Mutating a nanobody against ChaB

The target is the bacterial cation transport regulator ChaB.

Target sequence: MAELNAEKRDDLDKGSFAFPKQRKEPLEDATHVRNAIARFNQVKDVSDDERDEAWKRIKAAAKKHGVDVKEKSWREIGK

Starting nanobody, numbered sequentially like the target: QVQLQESGGGLVQPGGSLRLSCAASGTIFSDDVMGWYRQAPGKERELVASILDPSDLFYAESVEGRFTISRDNVKNTLYLQMNSLKPEDTAMYYCRDYKSRSWGQGTQVTVSS

Co-folded model of the target and the binder:
């Protein structure tokens, strides 16, 4: 994965995924960011490291799209 | 402040049906993501179904084909139609509006006796 400046370009593409390898949970707008949070724990066959990376992408997308996120980590989702 | 009110729970025999409703007080539901969760005794709260829009729905594997989530934009009410109920569906059911981050108080569904 070519990541130099890719995170900025991914934000511009609006098609970025929380789980890019699985192509799961689009982050293109505020509603999709909320949906990614809602369905986060339902994405199968992912490691905790992949969840940590997806959570970083969700927080970045949340900031970009004005979504307020109270959870400190993905382990707090739904609690 | 948004408050969500679930209703429609109760005691039902296996194979029966219930329809849960979730209505907001004070604030109209958005066209944003909403969901139903449940928590059985001794278990963590789990997502049962969620709706982004009528073409983008999610169901937990354990309820797929038996439960239907829907939203009435005129009444601003979220529904969960539960058919072919089983004892393992026994739980407190909660509605969530993700935009306001609100939870309902819960409605108890008990299957069996």
């Amino acid at each position: 994965m070519a990541e130099l400046n890719a995170e900025k370009r991914d934000d511009l593409d609006k098609g970025s995924f929380a789980f890019p390898k699985q192509r799961k949970e689009p982050l293109e707008d505020a509603t999709h960011v909320r949906n990614a949070i809602a369905r986060f724990n339902q994405v199968k066959d992912v490691s905790d490291d992949e969840r940590d990376e997806a959570w970083k992408r969700i927080k970045a997308a949340a900031k970009k799209h004005g979504v307020d996120v109270k959870e400190k980590s993905w382990r707090e989702i739904g609690k | 402040q948004v408050q969500l009110q679930e209703s429609g729970g109760g005691l039902v025999q296996p194979g029966g049906s219930l329809r849960l409703s979730c209505a907001a007080s004070g604030t109209i539901f958005s066209d944003d993501v909403m969901g139903w969760y449940r928590q059985a005794p001794g278990k963590e709260r789990e997502l049962v179904a969620s709706i982004l829009d009528p073409s983008d729905l999610f169901y937990a594997e354990s309820v797929e084909g038996r439960f239907t989530i829907s939203r009435d934009n005129v009444k601003n009410t979220l529904y969960l139609q539960m058919n072919s109920l089983k004892p393992e569906d026994t739980a407190m059911y909660y509605c969530r509006d993700y935009k306001s981050r609100s939870w309902g108080q819960g409605t108890q569904v008990t299957v069996s006796s």

All structures and outcomes here are computed predictions, and none has been measured.

Q: The nanobody's R96, in CDR3, has no stable contact with ChaB. What does R96Y do to the starting design, our first reference?

A: Predicted affinity is essentially unchanged. Y96 finds no steady partner either, which probably explains the indifference. Elsewhere, the nanobody's R101 loses its close approach to ChaB's like-charged K70, without evident benefit. The reference stays.

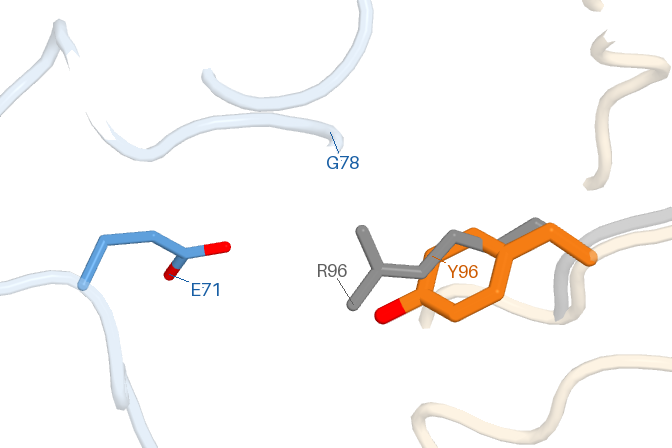
R96Y near ChaB's E71 and G78, with the old side chain gray, the new one orange and target residues blue, as in every close-up. Here and below, any dashes link polar atoms that lie close in one sampled model; the description keeps to bonds found in a majority of the models.

Q: The nanobody's Y98, also in CDR3, rests against ChaB's R34 and A38. How does Y98N fare?

A: Predicted affinity falls sharply, and the mutant cannot be placed reliably on ChaB. A small polar amide is probably a poor substitute for a ring covering alanine and the hydrocarbon stem of arginine.

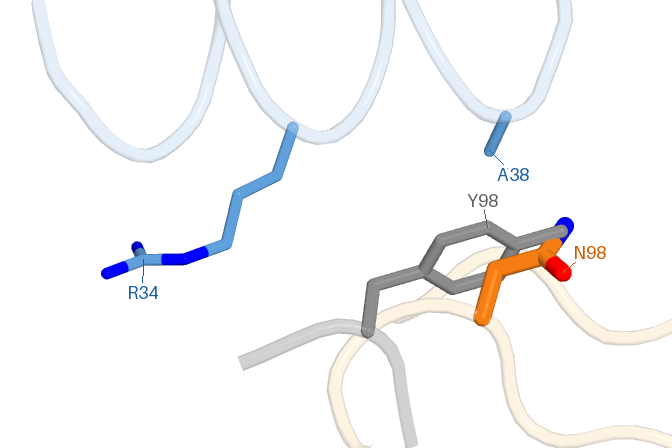
Y98N beside ChaB's R34 and A38.

Q: Y98H puts a different ring against ChaB's R34 and A38, while K99N replaces a neighboring lysine that lies along R34. What happens?

A: The pair is expected to hurt badly, leaving no dependable binding geometry. Both replacements offer less nonpolar surface to R34, a plausible cause, though their effects cannot be separated.

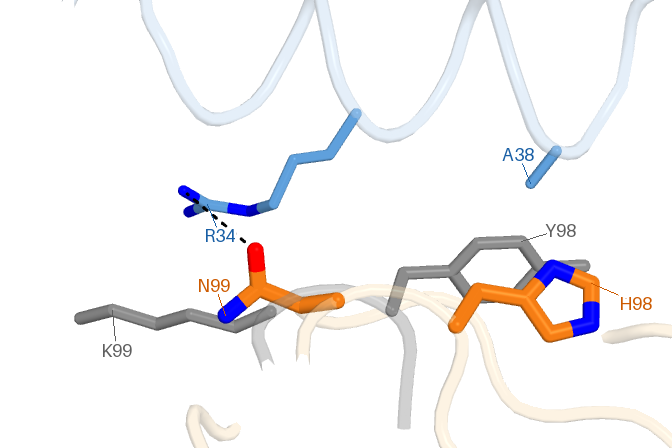
Y98H and K99N with ChaB's R34 and A38.

Q: In the nanobody's CDR1, D32 touches ChaB's T31 and R34, hydrogen bonding to the first and forming a salt bridge with the second. In CDR2, S50 hydrogen bonds to ChaB's R39. What of D32L with S50G?

A: Predicted affinity drops steeply, and the mutant's placement is uncertain. Neither leucine nor glycine can supply those side-chain polar interactions, so either loss might be responsible.

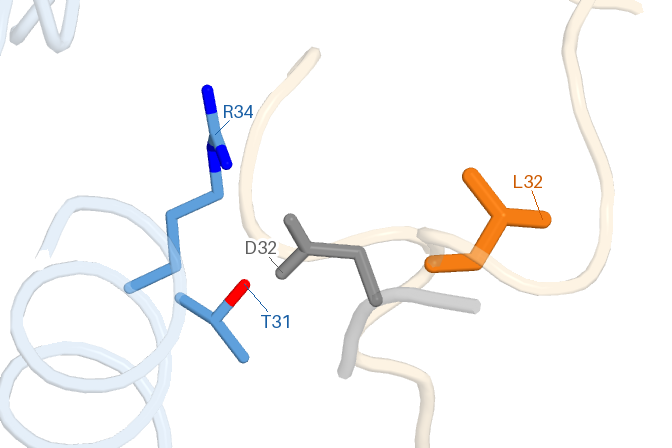
D32L overlaid on the reference's pose, with ChaB's T31 and R34.

Q: Suppose the same positions, facing ChaB's T31, R34 and R39, receive D32E and S50K. What follows?

A: This is expected to hurt greatly, and no convincing complex emerges. Glutamate keeps the charge but may overreach, while lysine brings bulk and positive charge toward R39. Neither mutation can be blamed individually.

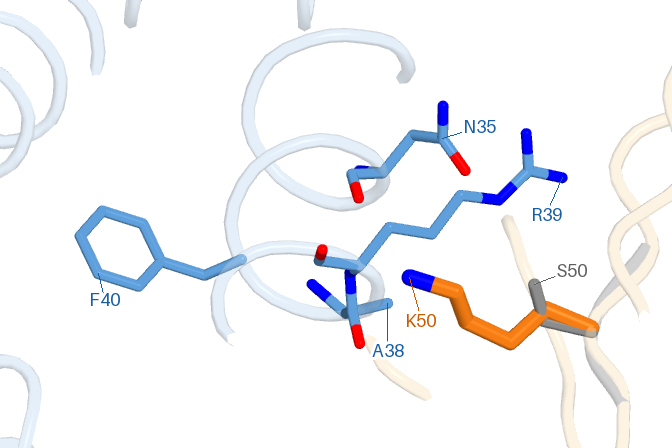
S50K overlaid on the reference's pose, with ChaB's N35, A38, R39 and F40.

Q: The nanobody's F58, in CDR2, leans on ChaB's R39 and Q42. Does F58Y change anything?

A: Predicted affinity holds about level, so the reference stays. Y58 keeps the packing and adds a hydrogen bond to Q42. That bond may merely replace ones the partners would make with water.

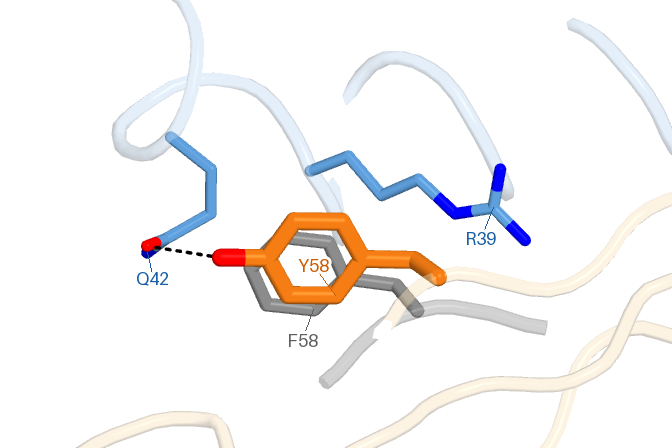
F58Y next to ChaB's R39 and Q42.

Q: F58D swaps the ring on ChaB's R39 and Q42 for an acid, and K99Y swaps the lysine on ChaB's R34 for a ring. What is the result?

A: Predicted affinity falls a long way, with no trustworthy arrangement of the two proteins. Aspartate might be costly to bury, or tyrosine might fit poorly beside R34; the mutant cannot tell us which.

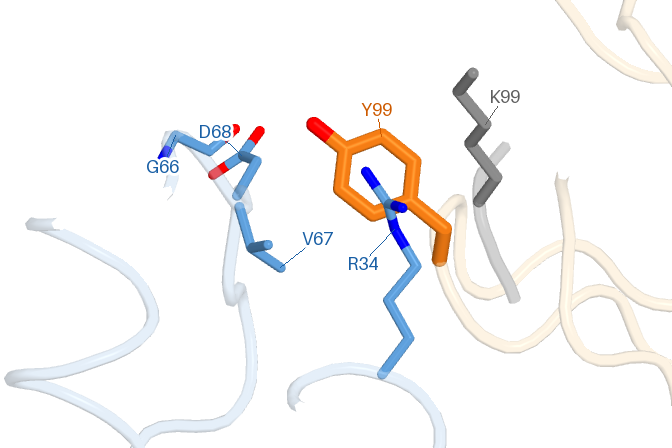
K99Y overlaid on the reference's pose, with ChaB's R34, G66, V67 and D68.

Q: What if the nanobody's S50, the hydrogen-bond partner of ChaB's R39, is mutated alone, as S50F?

A: The mutation is expected to hurt severely, and the binding mode becomes unclear. Phenylalanine lacks serine's hydroxyl and probably crowds the target helix.

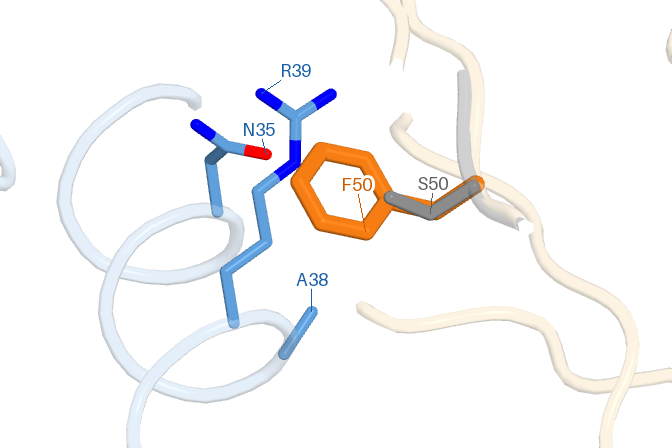
S50F overlaid on the reference's pose, with ChaB's N35, A38 and R39.

Q: S50Y replaces that same partner of ChaB's R39 with a ring carrying a hydroxyl. How does it compare with the reference?

A: Predicted affinity is far lower, again without a reliable fit. Tyrosine's hydroxyl lies much farther from the backbone than serine's. All the substitutions here are consistent with a need for a small hydrogen-bonding side chain.

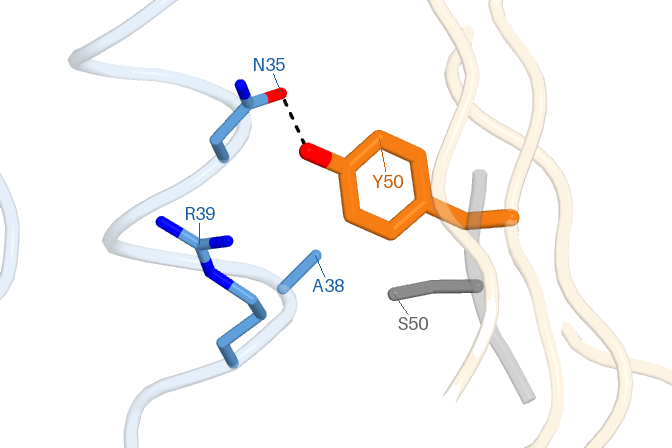
S50Y facing ChaB's N35, A38 and R39.

Q: The nanobody's L52, in CDR2, nestles against ChaB's T31, H32 and N35. What does L52N do?

A: It is expected to hurt considerably, and the mutant has no well-defined position on ChaB. Although these target residues are polar, leucine's nonpolar surface seems to cover them better than a similarly sized amide.

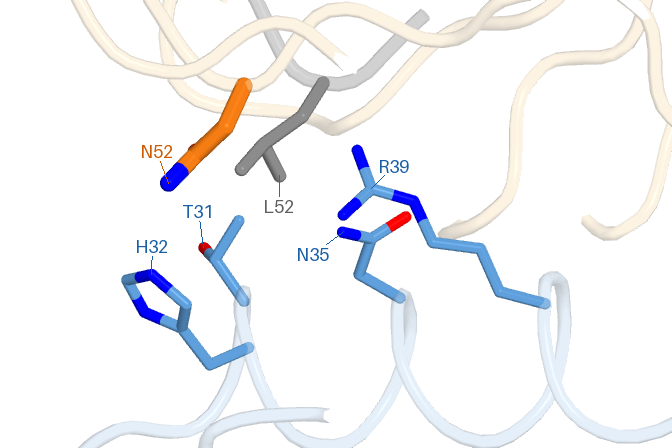
L52N with ChaB's T31, H32, N35 and R39.

Q: The nanobody's P54, in CDR2, makes no lasting contact. Its R101, in CDR3, touches ChaB's D68 and K70, forming a salt bridge with the acid but sitting near the lysine's positive charge. How do P54D and R101N fare together?

A: Predicted affinity rises, and this mutant becomes the reference. D54 still has no steady partner, while N101 hydrogen bonds to the backbone of D68 and lies against K70. The nanobody's framework Y37 now meets ChaB's G78, and its R96 forms a salt bridge with ChaB's E71. These contacts and relief of charge repulsion may outweigh the lost bridge, but neither mutation can be credited alone.

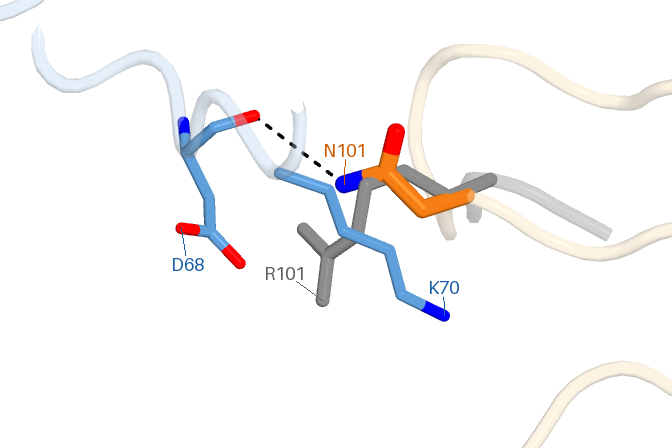
R101N beside ChaB's D68 and K70.

Q: The nanobody's V33, in CDR1, sits against ChaB's R34 and N35. What comes of V33L?

A: Predicted affinity falls heavily, and no credible complex forms. Leucine is also nonpolar, so the likely trouble is shape: a longer side chain in a space that suits valine.

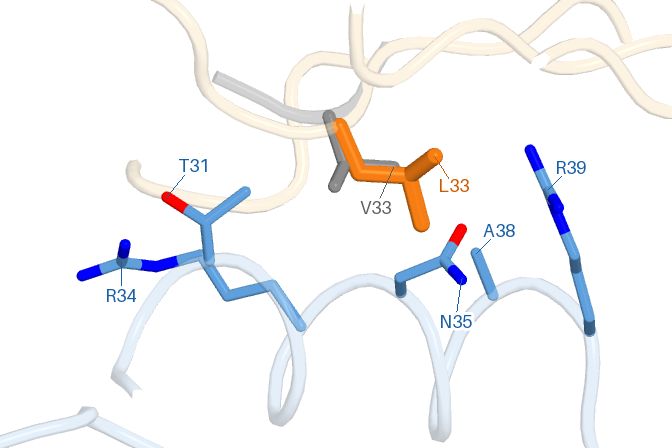
V33L overlaid on the reference's pose, with ChaB's T31, R34, N35, A38 and R39.

Q: Y98F removes the hydroxyl from the nanobody ring that covers ChaB's R34 and A38. What is the effect?

A: It is expected to help, and joins P54D and R101N in the new reference. F98 touches the same residues, so the contacts alone do not explain the gain. Together with the asparagine and histidine mutants, it suggests that this site prefers a nonpolar ring.

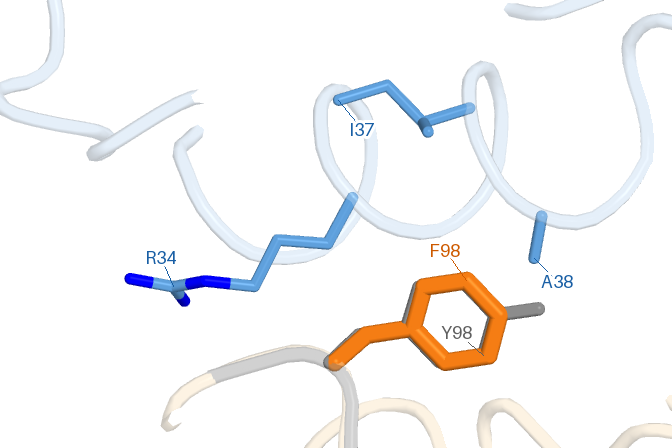
Y98F with ChaB's R34, I37 and A38.

Q: The nanobody's D32 hydrogen bonds to ChaB's T31 and pairs with its R34. What happens with D32Y?

A: Predicted affinity falls markedly. Y32 holds no stable contact, and the nanobody's F98 loses its packing against R34. The short acid may position that arginine for the ring, a role that leucine and the longer glutamate might also fill poorly.

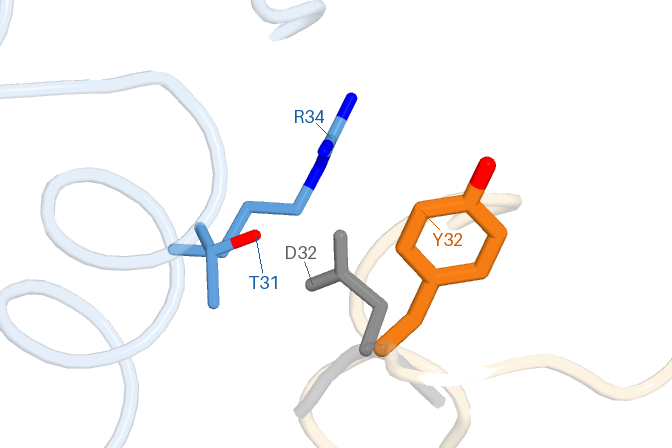
D32Y near ChaB's T31 and R34.

Q: In the reference, the nanobody's L52 touches ChaB's T31 and N35, and its N101 touches ChaB's K70. What about L52K with N101D?

A: The combination is expected to hurt greatly, with the mutant's position left unresolved. Lysine, like asparagine earlier, may spoil leucine's nonpolar packing. Aspartate could attract K70 but repel ChaB's D68, and its share of the outcome is unknown.

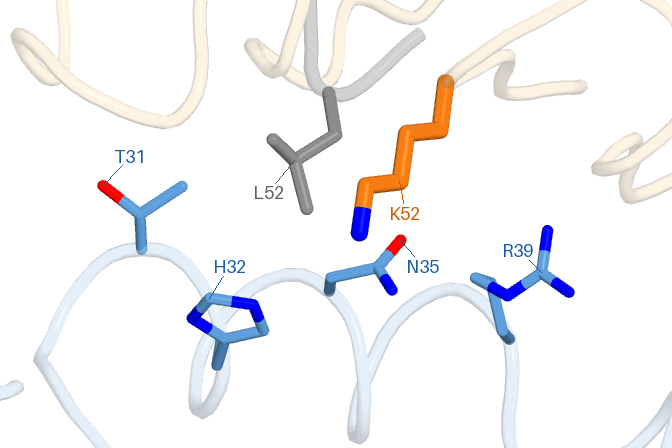
L52K with ChaB's T31, H32, N35 and R39.

Q: The nanobody's D31, in CDR1, has no steady target contact, while its F58 lies on ChaB's R39 and Q42. How do D31N and F58G fare?

A: Predicted affinity rises, and both mutations enter the reference. N31 remains without a stable partner, and G58 only grazes R39. However, the nanobody's V33 now reaches ChaB's T31, and its framework L47 gains a backbone hydrogen bond with ChaB's Q42. Removing the ring may let the proteins settle differently, though D31N could also contribute.

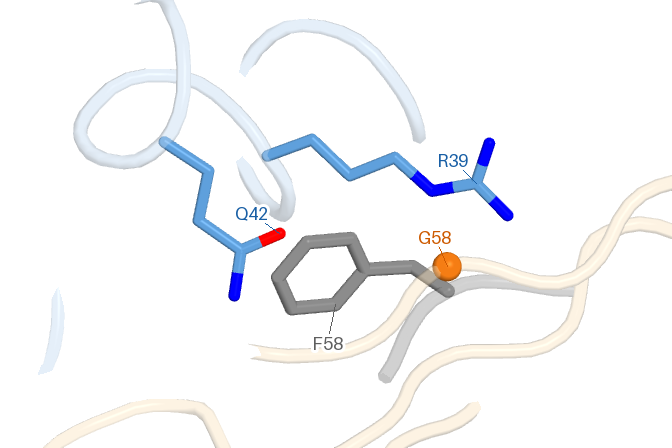
F58G beside ChaB's R39 and Q42.

That mutant is the best overall. It carries D31N, P54D, F58G, Y98F and R101N, and its predicted affinity is far above the starting design's, although confidence in the modelled interface is only moderate.

Final nanobody: QVQLQESGGGLVQPGGSLRLSCAASGTIFSNDVMGWYRQAPGKERELVASILDDSDLGYAESVEGRFTISRDNVKNTLYLQMNSLKPEDTAMYYCRDFKSNSWGQGTQVTVSS

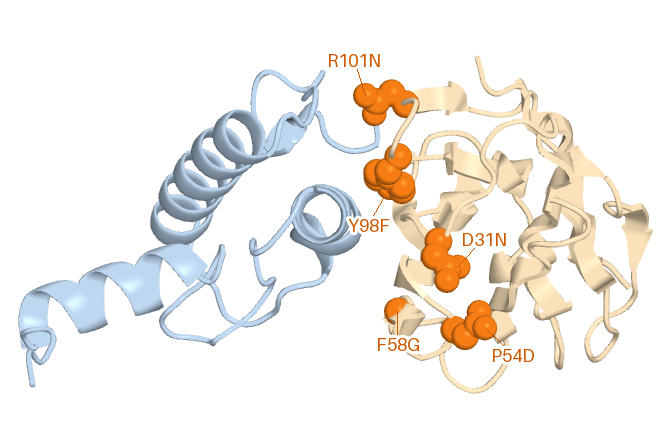
The final complex, with ChaB pale blue, the nanobody pale orange and side chains that differ from the start as orange spheres.

The predictions favor a binder that fits closely along ChaB's helical stretch from T31 to Q42. On the nanobody, that means a short acid at 32 for ChaB's T31 and R34, compact valine at 33, leucine at 52 against ChaB's T31 and N35, and phenylalanine at 98 over ChaB's R34 and A38. ChaB's R39 is met by the nanobody's small S50 and by D56, whose salt bridge is never tested by mutation. The nanobody's K99 also seems worth keeping, though it is changed only in pairs.

Around this core, the nanobody's R96 pairs with ChaB's E71, and its Y37 and W103 cover ChaB's G78. Neutral asparagine at 101 and glycine at 58 appear acceptable, each on evidence from a double mutant. The predictions argue against bulk at 33 or 50, losing the aspartate at 32, and polar replacements for the leucine at 52 or the phenylalanine at 98.